Side-chain requirements of a minibinder for FlgN

The helical site on the FlgN protein of Eubacteriales poses a problem of mixed chemistry. Aliphatic and aromatic side chains lie among amides and charged groups, so a binder must displace water from nonpolar surface without stranding the polar groups beside it. Nothing here has been assayed, and all structures and effects on binding are a model's predictions.

Target sequence: MDKNYLEVMLQSLEKKNALLDKILEKSRQQEQDLNNPELSADDFNALVREKAGLIESLTRLDRGFQSVYNKIKAQLEYNRQQYKKEIAAMQHQIREIMDKSNAIQAQEARNKQLAQKKFSGIRDKVKQVRNSQKVVNQYYNNMMKVNYVDSQFLDSKK

Starting minibinder: MEIIVKKTEVTVSKDVKYLFIVFDGGRYEVRKLTKDGEETVVYRGNNENLARLALVKKILNFLSED

Structure prediction before any mutation:
């Protein structure tokens, strides 16, 4: 009688991990390109567009996540021994997603610095790198926030 | 000053709850709430899906421990 929502959830997490691998690969390629004195503007701009497209794919994938999880939540809570392997697989996929999100943020910050150095005085190119970083950061933001506010959080009772 | 737009509570044991908090402007937090009333932020970010994954990860950790 069980719906195959658990399999749908795992497939969604695996697809997200694969997209994150592609984004990280493109972000690392962007670092190599920024260090290459022979980089063409066309090749650089193509890479920027590729990353934006991958983020759009992630955004679409994410729209269904909460609905699927809500459908399997009670099943996992009441039958966790039956689904022990699936729970472990989800834990693995989520850990990988979080690790890759941190790696992407760090790589994008490095790419920003390299672009500012490489394109000093060429504002449009630095802006293109910043816009690419903004798209990725808007998706993954603040895993590495410098000034984490640990005691200043607003309470819902307000 | 940030305004809480939505707050969802998930009880994982008699001693521990998790809060999913949405702020205006698109910021998200996951907090651990213990029996003695202590709230600790365990995730903060601007990506709703990553925040929900952080919450799901905490729930799955409790399910796998029991």
């Amino acid at each position: 009688m069980d719906k195959n929502y658990l399999e749908v959830m795992l497939q969604s997490l695996e697809k997200k991990n694969a997209l994150l691998d592609k984004i990280l690969e493109k972000s690392r390629q962007q670092e190599q390109d920024l260090n290459n004195p022979e980089l063409s503007a066309d090749d650089f701009n193509a890479l920027v567009r590729e990353k934006a497209g991958l983020i759009e794919s992630l955004t679409r994938l994410d729209r269904g996540f909460q609905s699927v999880y809500n459908k399997i939540k009670a099943q996992l809570e009441y039958n966790r021994q039956q689904y022990k392997k699936e729970i472990a697989a989800m834990q693995h996929q989520i850990r990988e997603i979080m690790d890759k999100s941190n790696a992407i943020q760090a790589q994008e910050a490095r790419n920003k610095q390299l672009a500012q150095k490489k394109f000093s005085g060429i504002r449009d190119k630095v802006k293109q790198v910043r816009n690419s970083q903004k798209v990725v950061n808007q998706y993954y933001n603040n895993m590495m926030k410098v000034n984490y506010v640990d005691s200043q959080f607003l309470d819902s009772k307000k | 000053m940030e305004i809480i737009v939505k707050k969802t509570e998930v009880t994982v044991s008699k001693d521990v709850k998790y809060l999913f908090i949405v702020f205006d402007g698109g910021r998200y937090e996951v907090r651990k709430l213990t029996k003695d009333g202590e709230e600790t932020v365990v995730y903060r970010g601007n990506n709703e899906n990553l925040a929900r994954l952080a919450l799901v990860k905490k729930i799955l950790n409790f399910l796998s421990e029991d």

The 66-residue binder initially meets the target through its helix and the preceding loop. Each design makes substitutions in the baseline, the best binder up to that point.

Design 1. L55Y replaces binder Leu55, a helix residue with no steady target contact. What it does, in the model, is strengthen binding, and it enters the baseline. The pose shifts and binder Val56 leaves target Ile94, but the tyrosine finds no lasting partner, so the contacts do not explain the gain.

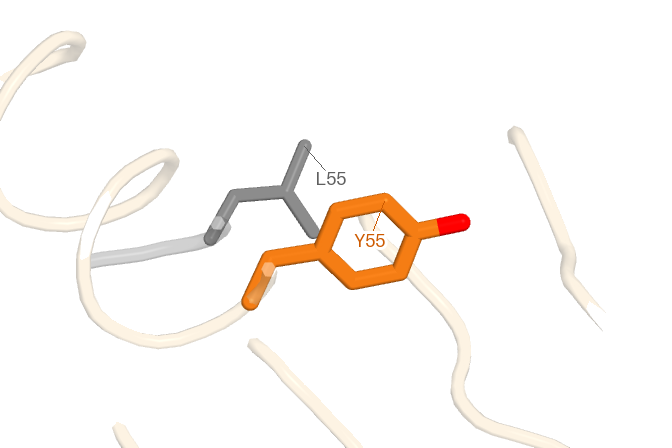
L55Y, with the old side chain gray and the new one orange; target residues, blue in close-ups, are here too distant to be drawn. These views use one predicted model apiece and draw its polar contacts as dashes; the text follows the consensus of the predictions, so the two can differ.

Design 2. N47D places a charge at binder loop residue Asn47, which now lacks a stable contact. The predicted affinity falls far below the baseline's. No reliable pose emerges, leaving the cause uncertain; the loop may need the amide's hydrogen-bond donor.

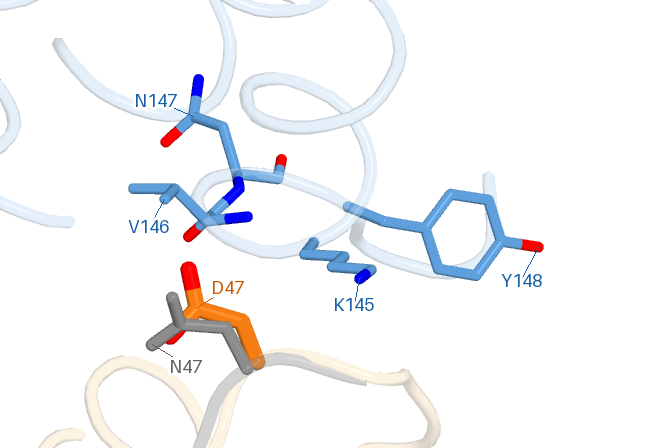
N47D superimposed on the earlier pose, near target Lys145, Val146, Asn147 and Tyr148.

Design 3. G26E and R44K alter a binder loop and the fourth strand, where neither original residue holds the target. With this pair, the binder is predicted to bind more tightly, and both are carried forward. In a shifted pose, binder Lys6 hydrogen-bonds to target Asn70, though close to the like charge of target Lys73, and binder Val12 meets target Arg80. Hydrogen bonds to target Lys16 and Gln66 are lost. Neither new residue makes steady contact, so the benefit appears indirect and cannot be assigned to either.

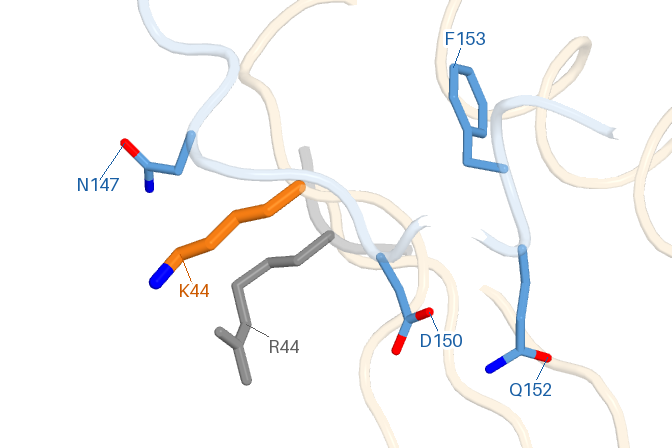
R44K with target Asn147, Asp150, Gln152 and Phe153.

Design 4. E26N and R27L neutralize two binder loop residues that have no persistent target partner. Together they are expected to lower affinity. The replacements also remain unengaged, and the contacts offer no explanation.

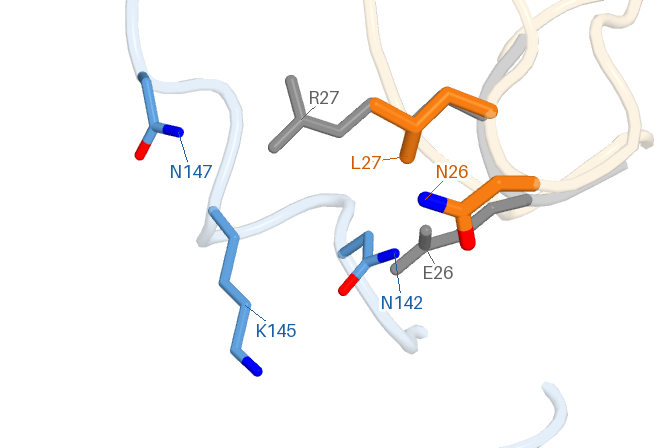
E26N and R27L with target Asn142, Lys145 and Asn147.

Design 5. L50R replaces a binder helix leucine resting against target Met98 and Ser101. Its computed effect is to reduce binding. The arginine nevertheless hydrogen-bonds to target Asn102, Gln105, Ser151 and the Tyr148 backbone. These bonds probably fail to repay the loss of nonpolar packing and the cost of desolvating a charge.

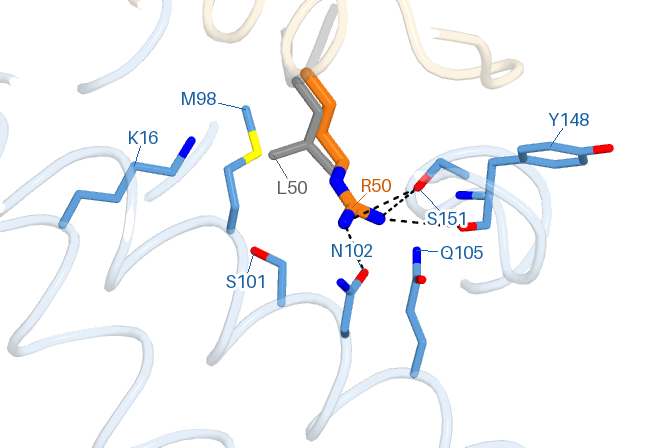
L50R among target Met98, Ser101, Asn102, Gln105, Tyr148 and Ser151.

Design 6. Y43F removes the hydroxyl of binder Tyr43, a fourth-strand residue lying against target Phe153. The modelled affinity roughly equals that of the baseline, which is retained. The ring now meets target Val149, while binder Val41 and Lys44 cover target Phe153, suggesting an even exchange of contacts.

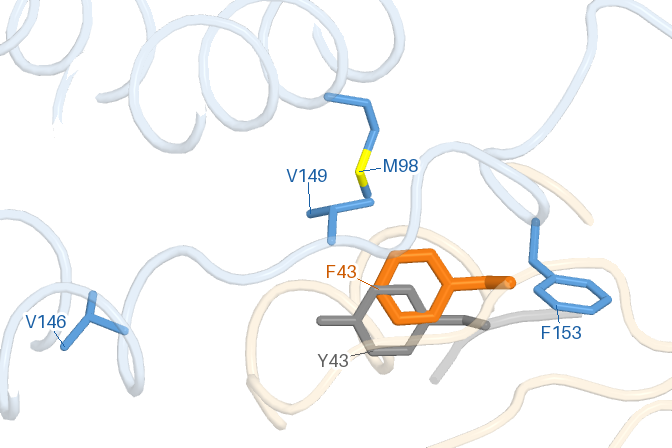
Y43F with target Met98, Val146, Val149 and Phe153.

Design 7. F62Y adds a hydroxyl to binder helix residue Phe62, which only grazes target Arg80. As for binding, the prediction is much the same as for the baseline. Tyrosine makes the same marginal contact, presumably leaving its hydroxyl in water.

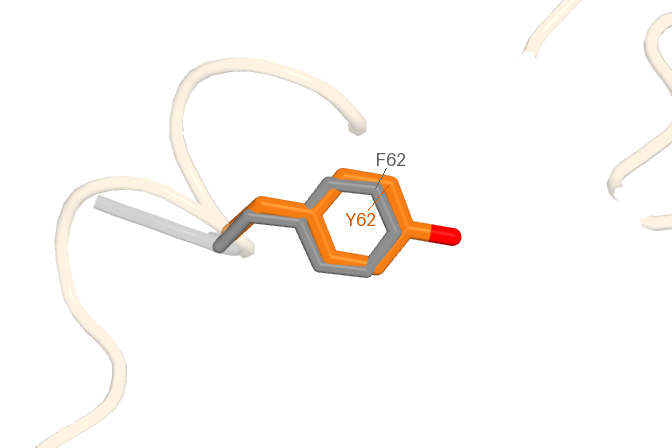
F62Y, with no target residue near enough to be drawn.

Design 8. L50G and V56M alter the binder helix, where Leu50 contacts target Met98 and Ser101, and Val56 contacts target Phe65 and Tyr69. The pair is expected to weaken affinity. Methionine keeps both aromatic partners, but the pose shifts, glycine merely brushes target Asn147 and Tyr148, and binder Leu53 and Leu60 each lose some packing. Removal of the leucine is a plausible cause, consistent with design 5, although the two effects are not separated.

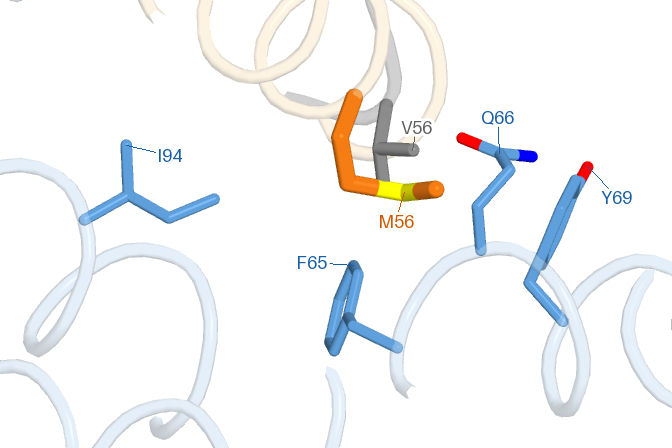
V56M with target Phe65, Gln66, Tyr69 and Ile94.

Design 9. L60Y enlarges binder Leu60, a helix residue seated against target Ile87, Met90 and Gln91. What this does is sharply reduce predicted binding. The complex cannot be modelled with confidence; the site may be too tight for a rigid ring with a polar tip.

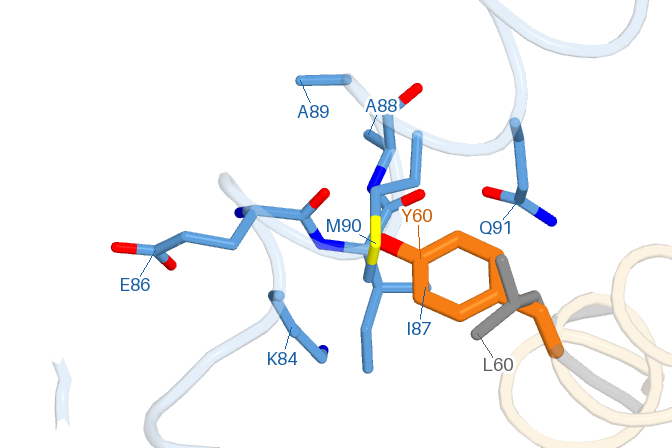
L60Y superimposed on the earlier pose, beside target Ile87, Met90 and Gln91.

Design 10. N61Q lengthens binder helix residue Asn61, which hydrogen-bonds to target Gln91. The affinity it confers is computed to be about equal to the baseline's. Glutamine keeps only a faint contact with that partner, implying that this bond contributes little.

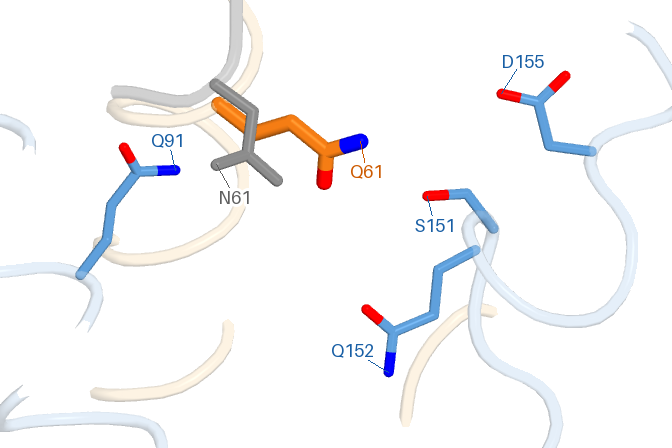
N61Q with target Gln91, Ser151, Gln152 and Asp155.

Design 11. V56I and L60K change the binder valine facing target Phe65 and Tyr69 and the leucine facing target Ile87, Met90 and Gln91. With these substitutions, the binder is predicted to hold the target far more loosely. No dependable pose is found. Burial of the lysine's charge is a likely cause, though isoleucine may contribute.

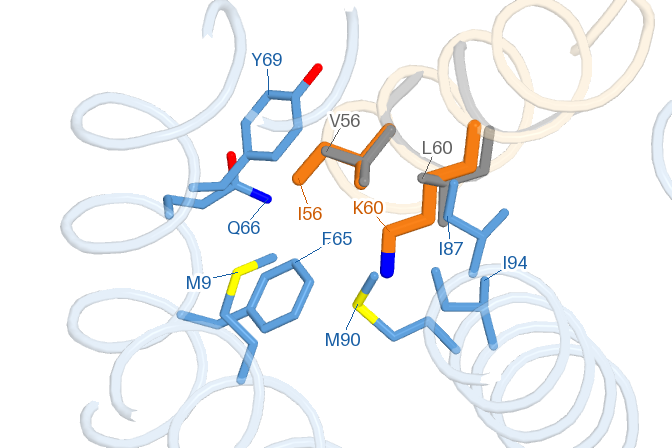
V56I and L60K superimposed on the earlier pose, with target Phe65, Tyr69, Ile87 and Met90.

Design 12. S64M replaces binder Ser64, which hydrogen-bonds to target Gln91 from the end of the helix. It is expected to leave affinity essentially intact, and the baseline stands. Methionine lies against target Lys84 and Ile87, so new packing may offset the lost bond.

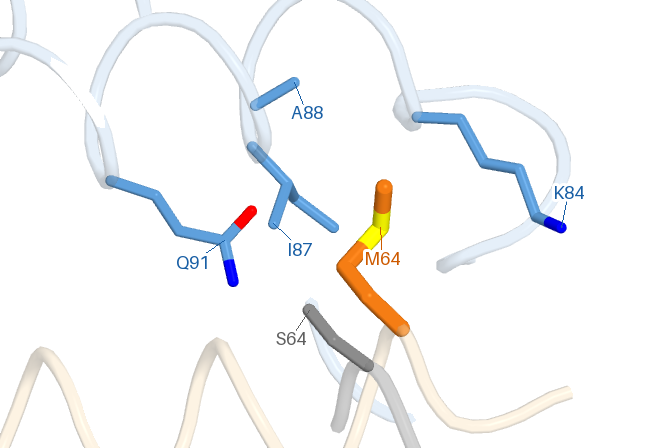
S64M with target Lys84, Ile87, Ala88 and Gln91.

Design 13. L60K and L63F replace two leucines of the binder helix, the first touching target Ile87, Met90 and Gln91, the second target Leu76, Glu77, Arg80 and Ile87. Their modelled effect is a large loss of binding. The binder has no trustworthy placement. Lysine is shared with design 11, again suggesting an unfavorable buried charge, but the role of phenylalanine is unresolved.

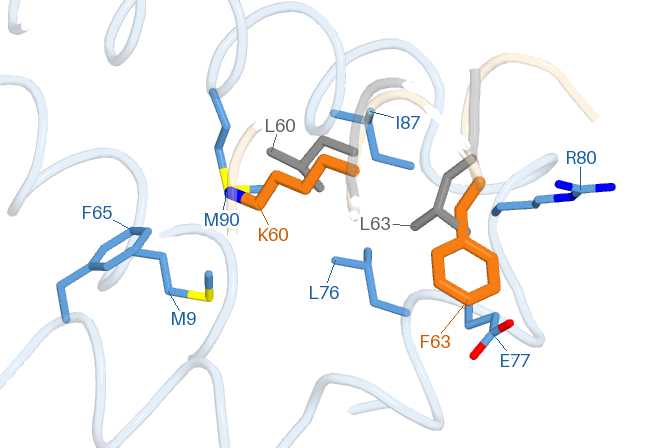
L60K and L63F superimposed on the earlier pose, with target Leu76, Glu77, Arg80, Ile87 and Met90.

Design 14. K6S and S64T alter binder Lys6, a first-strand residue hydrogen-bonded to target Asn70 near target Lys73, and binder Ser64, bonded to target Gln91. The predicted affinity is close to the baseline's. The pose shifts and the new serine makes no steady contact. Threonine preserves the bond at its position and reaches target Ile87, which binder Leu63 releases. These changes may be minor or may cancel.

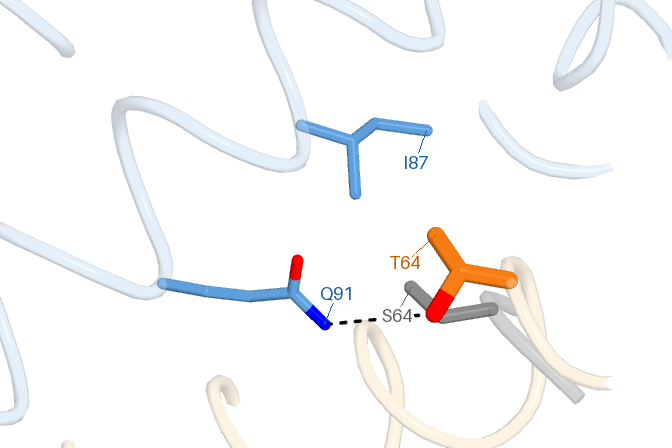
S64T with target Ile87 and Gln91.

Design 15. N61D converts the amide of binder Asn61, hydrogen-bonded to target Gln91, into a carboxylate. This binder is predicted to bind more tightly and becomes the baseline. The bond persists, while binder Tyr43 gains packing with target Gln152, and binder Lys58 with target Phe153. Since glutamine brings no benefit here, the charge may be responsible, perhaps by strengthening the bond or settling the neighboring target loop.

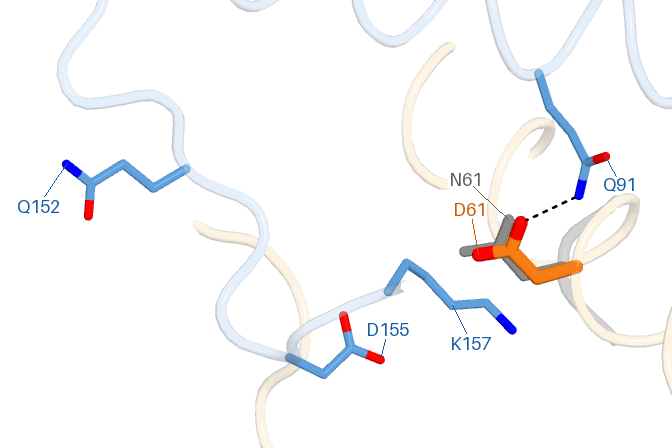
N61D with target Gln91, Gln152, Asp155 and Lys157.

Design 16. L53K and L63M replace binder Leu53, nested among target Phe65, Ile94, Ile97 and Met98, and binder Leu63, set against target Leu76, Glu77, Arg80 and Ile87. These helix substitutions are expected to lower affinity greatly. No credible pose results. A charge in so nonpolar a pocket seems more damaging than methionine for leucine, but neither is tested alone.

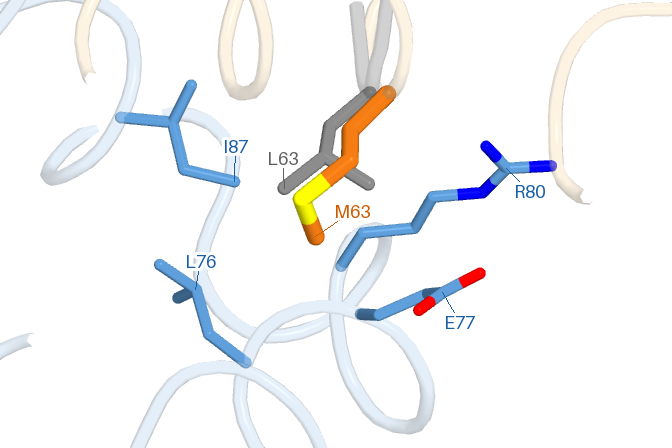
L63M superimposed on the earlier pose, with target Leu76, Glu77, Arg80 and Ile87.

Design 17. N46M and I59F alter binder loop residue Asn46, which skims target Met144, Tyr148 and Val149, and binder helix residue Ile59, which skims target Tyr69. What they do, by prediction, is leave binding about as it was. Methionine has no steady partner, while phenylalanine rests on target Lys73 and Glu77. Binder Val41 and Val42 lose their hold on target Leu154, possibly cancelling that gain.

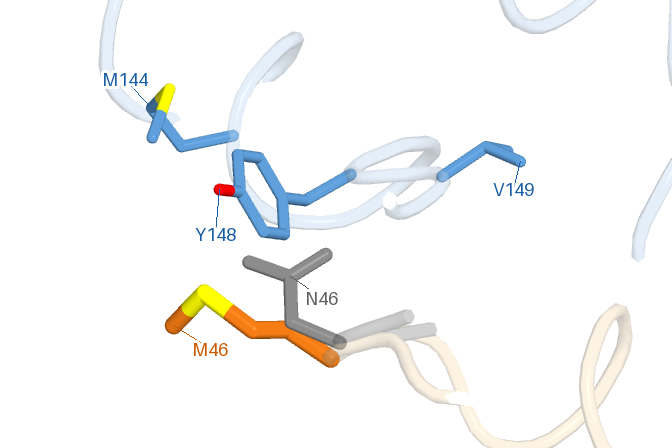
N46M with target Met144, Tyr148 and Val149.

The best binder overall is design 15, carrying G26E, R44K, L55Y and N61D. Its predicted binding is far better than that of the starting design, and its interface is modelled with confidence.

Final sequence: MEIIVKKTEVTVSKDVKYLFIVFDGERYEVRKLTKDGEETVVYKGNNENLARLAYVKKILDFLSED

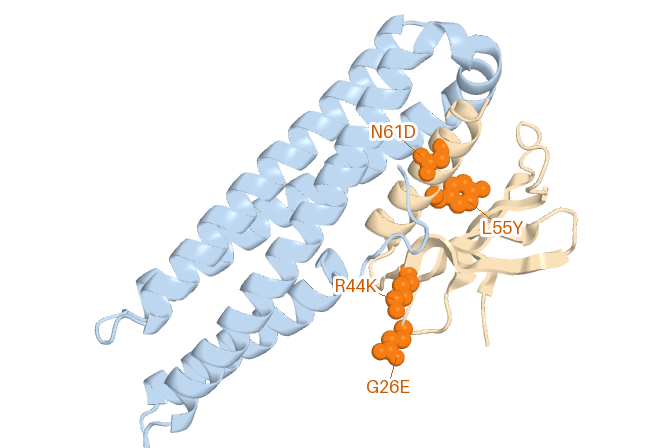
The final complex, with the target pale blue, the binder pale orange and side chains that differ from the start as orange spheres.

The predictions favor a binder helix with an aliphatic face: Leu50 against target Met98, Leu53 among target Phe65, Ile94 and Ile97, Val56 against target Phe65 and Tyr69, Leu60 against target Ile87 and Met90, and Leu63 beside target Leu76. The evidence is most direct for binder positions 50 and 60, since the others change only in pairs. Alongside this face, the binder's fourth strand forms backbone hydrogen bonds with target Gln152 and Leu154, and either tyrosine or phenylalanine serves at binder position 43.

Elsewhere on the binder, the predictions favor Asp61 opposite target Gln91, Tyr55, and Glu26 together with Lys44, while positions 62 and 64 tolerate the replacements tried. They disfavor aspartate at 47, joint removal of the charges at 26 and 27, arginine at 50 and tyrosine at 60. On the evidence of paired substitutions, glycine at 50 and especially lysine at 53 or 60 are also best avoided.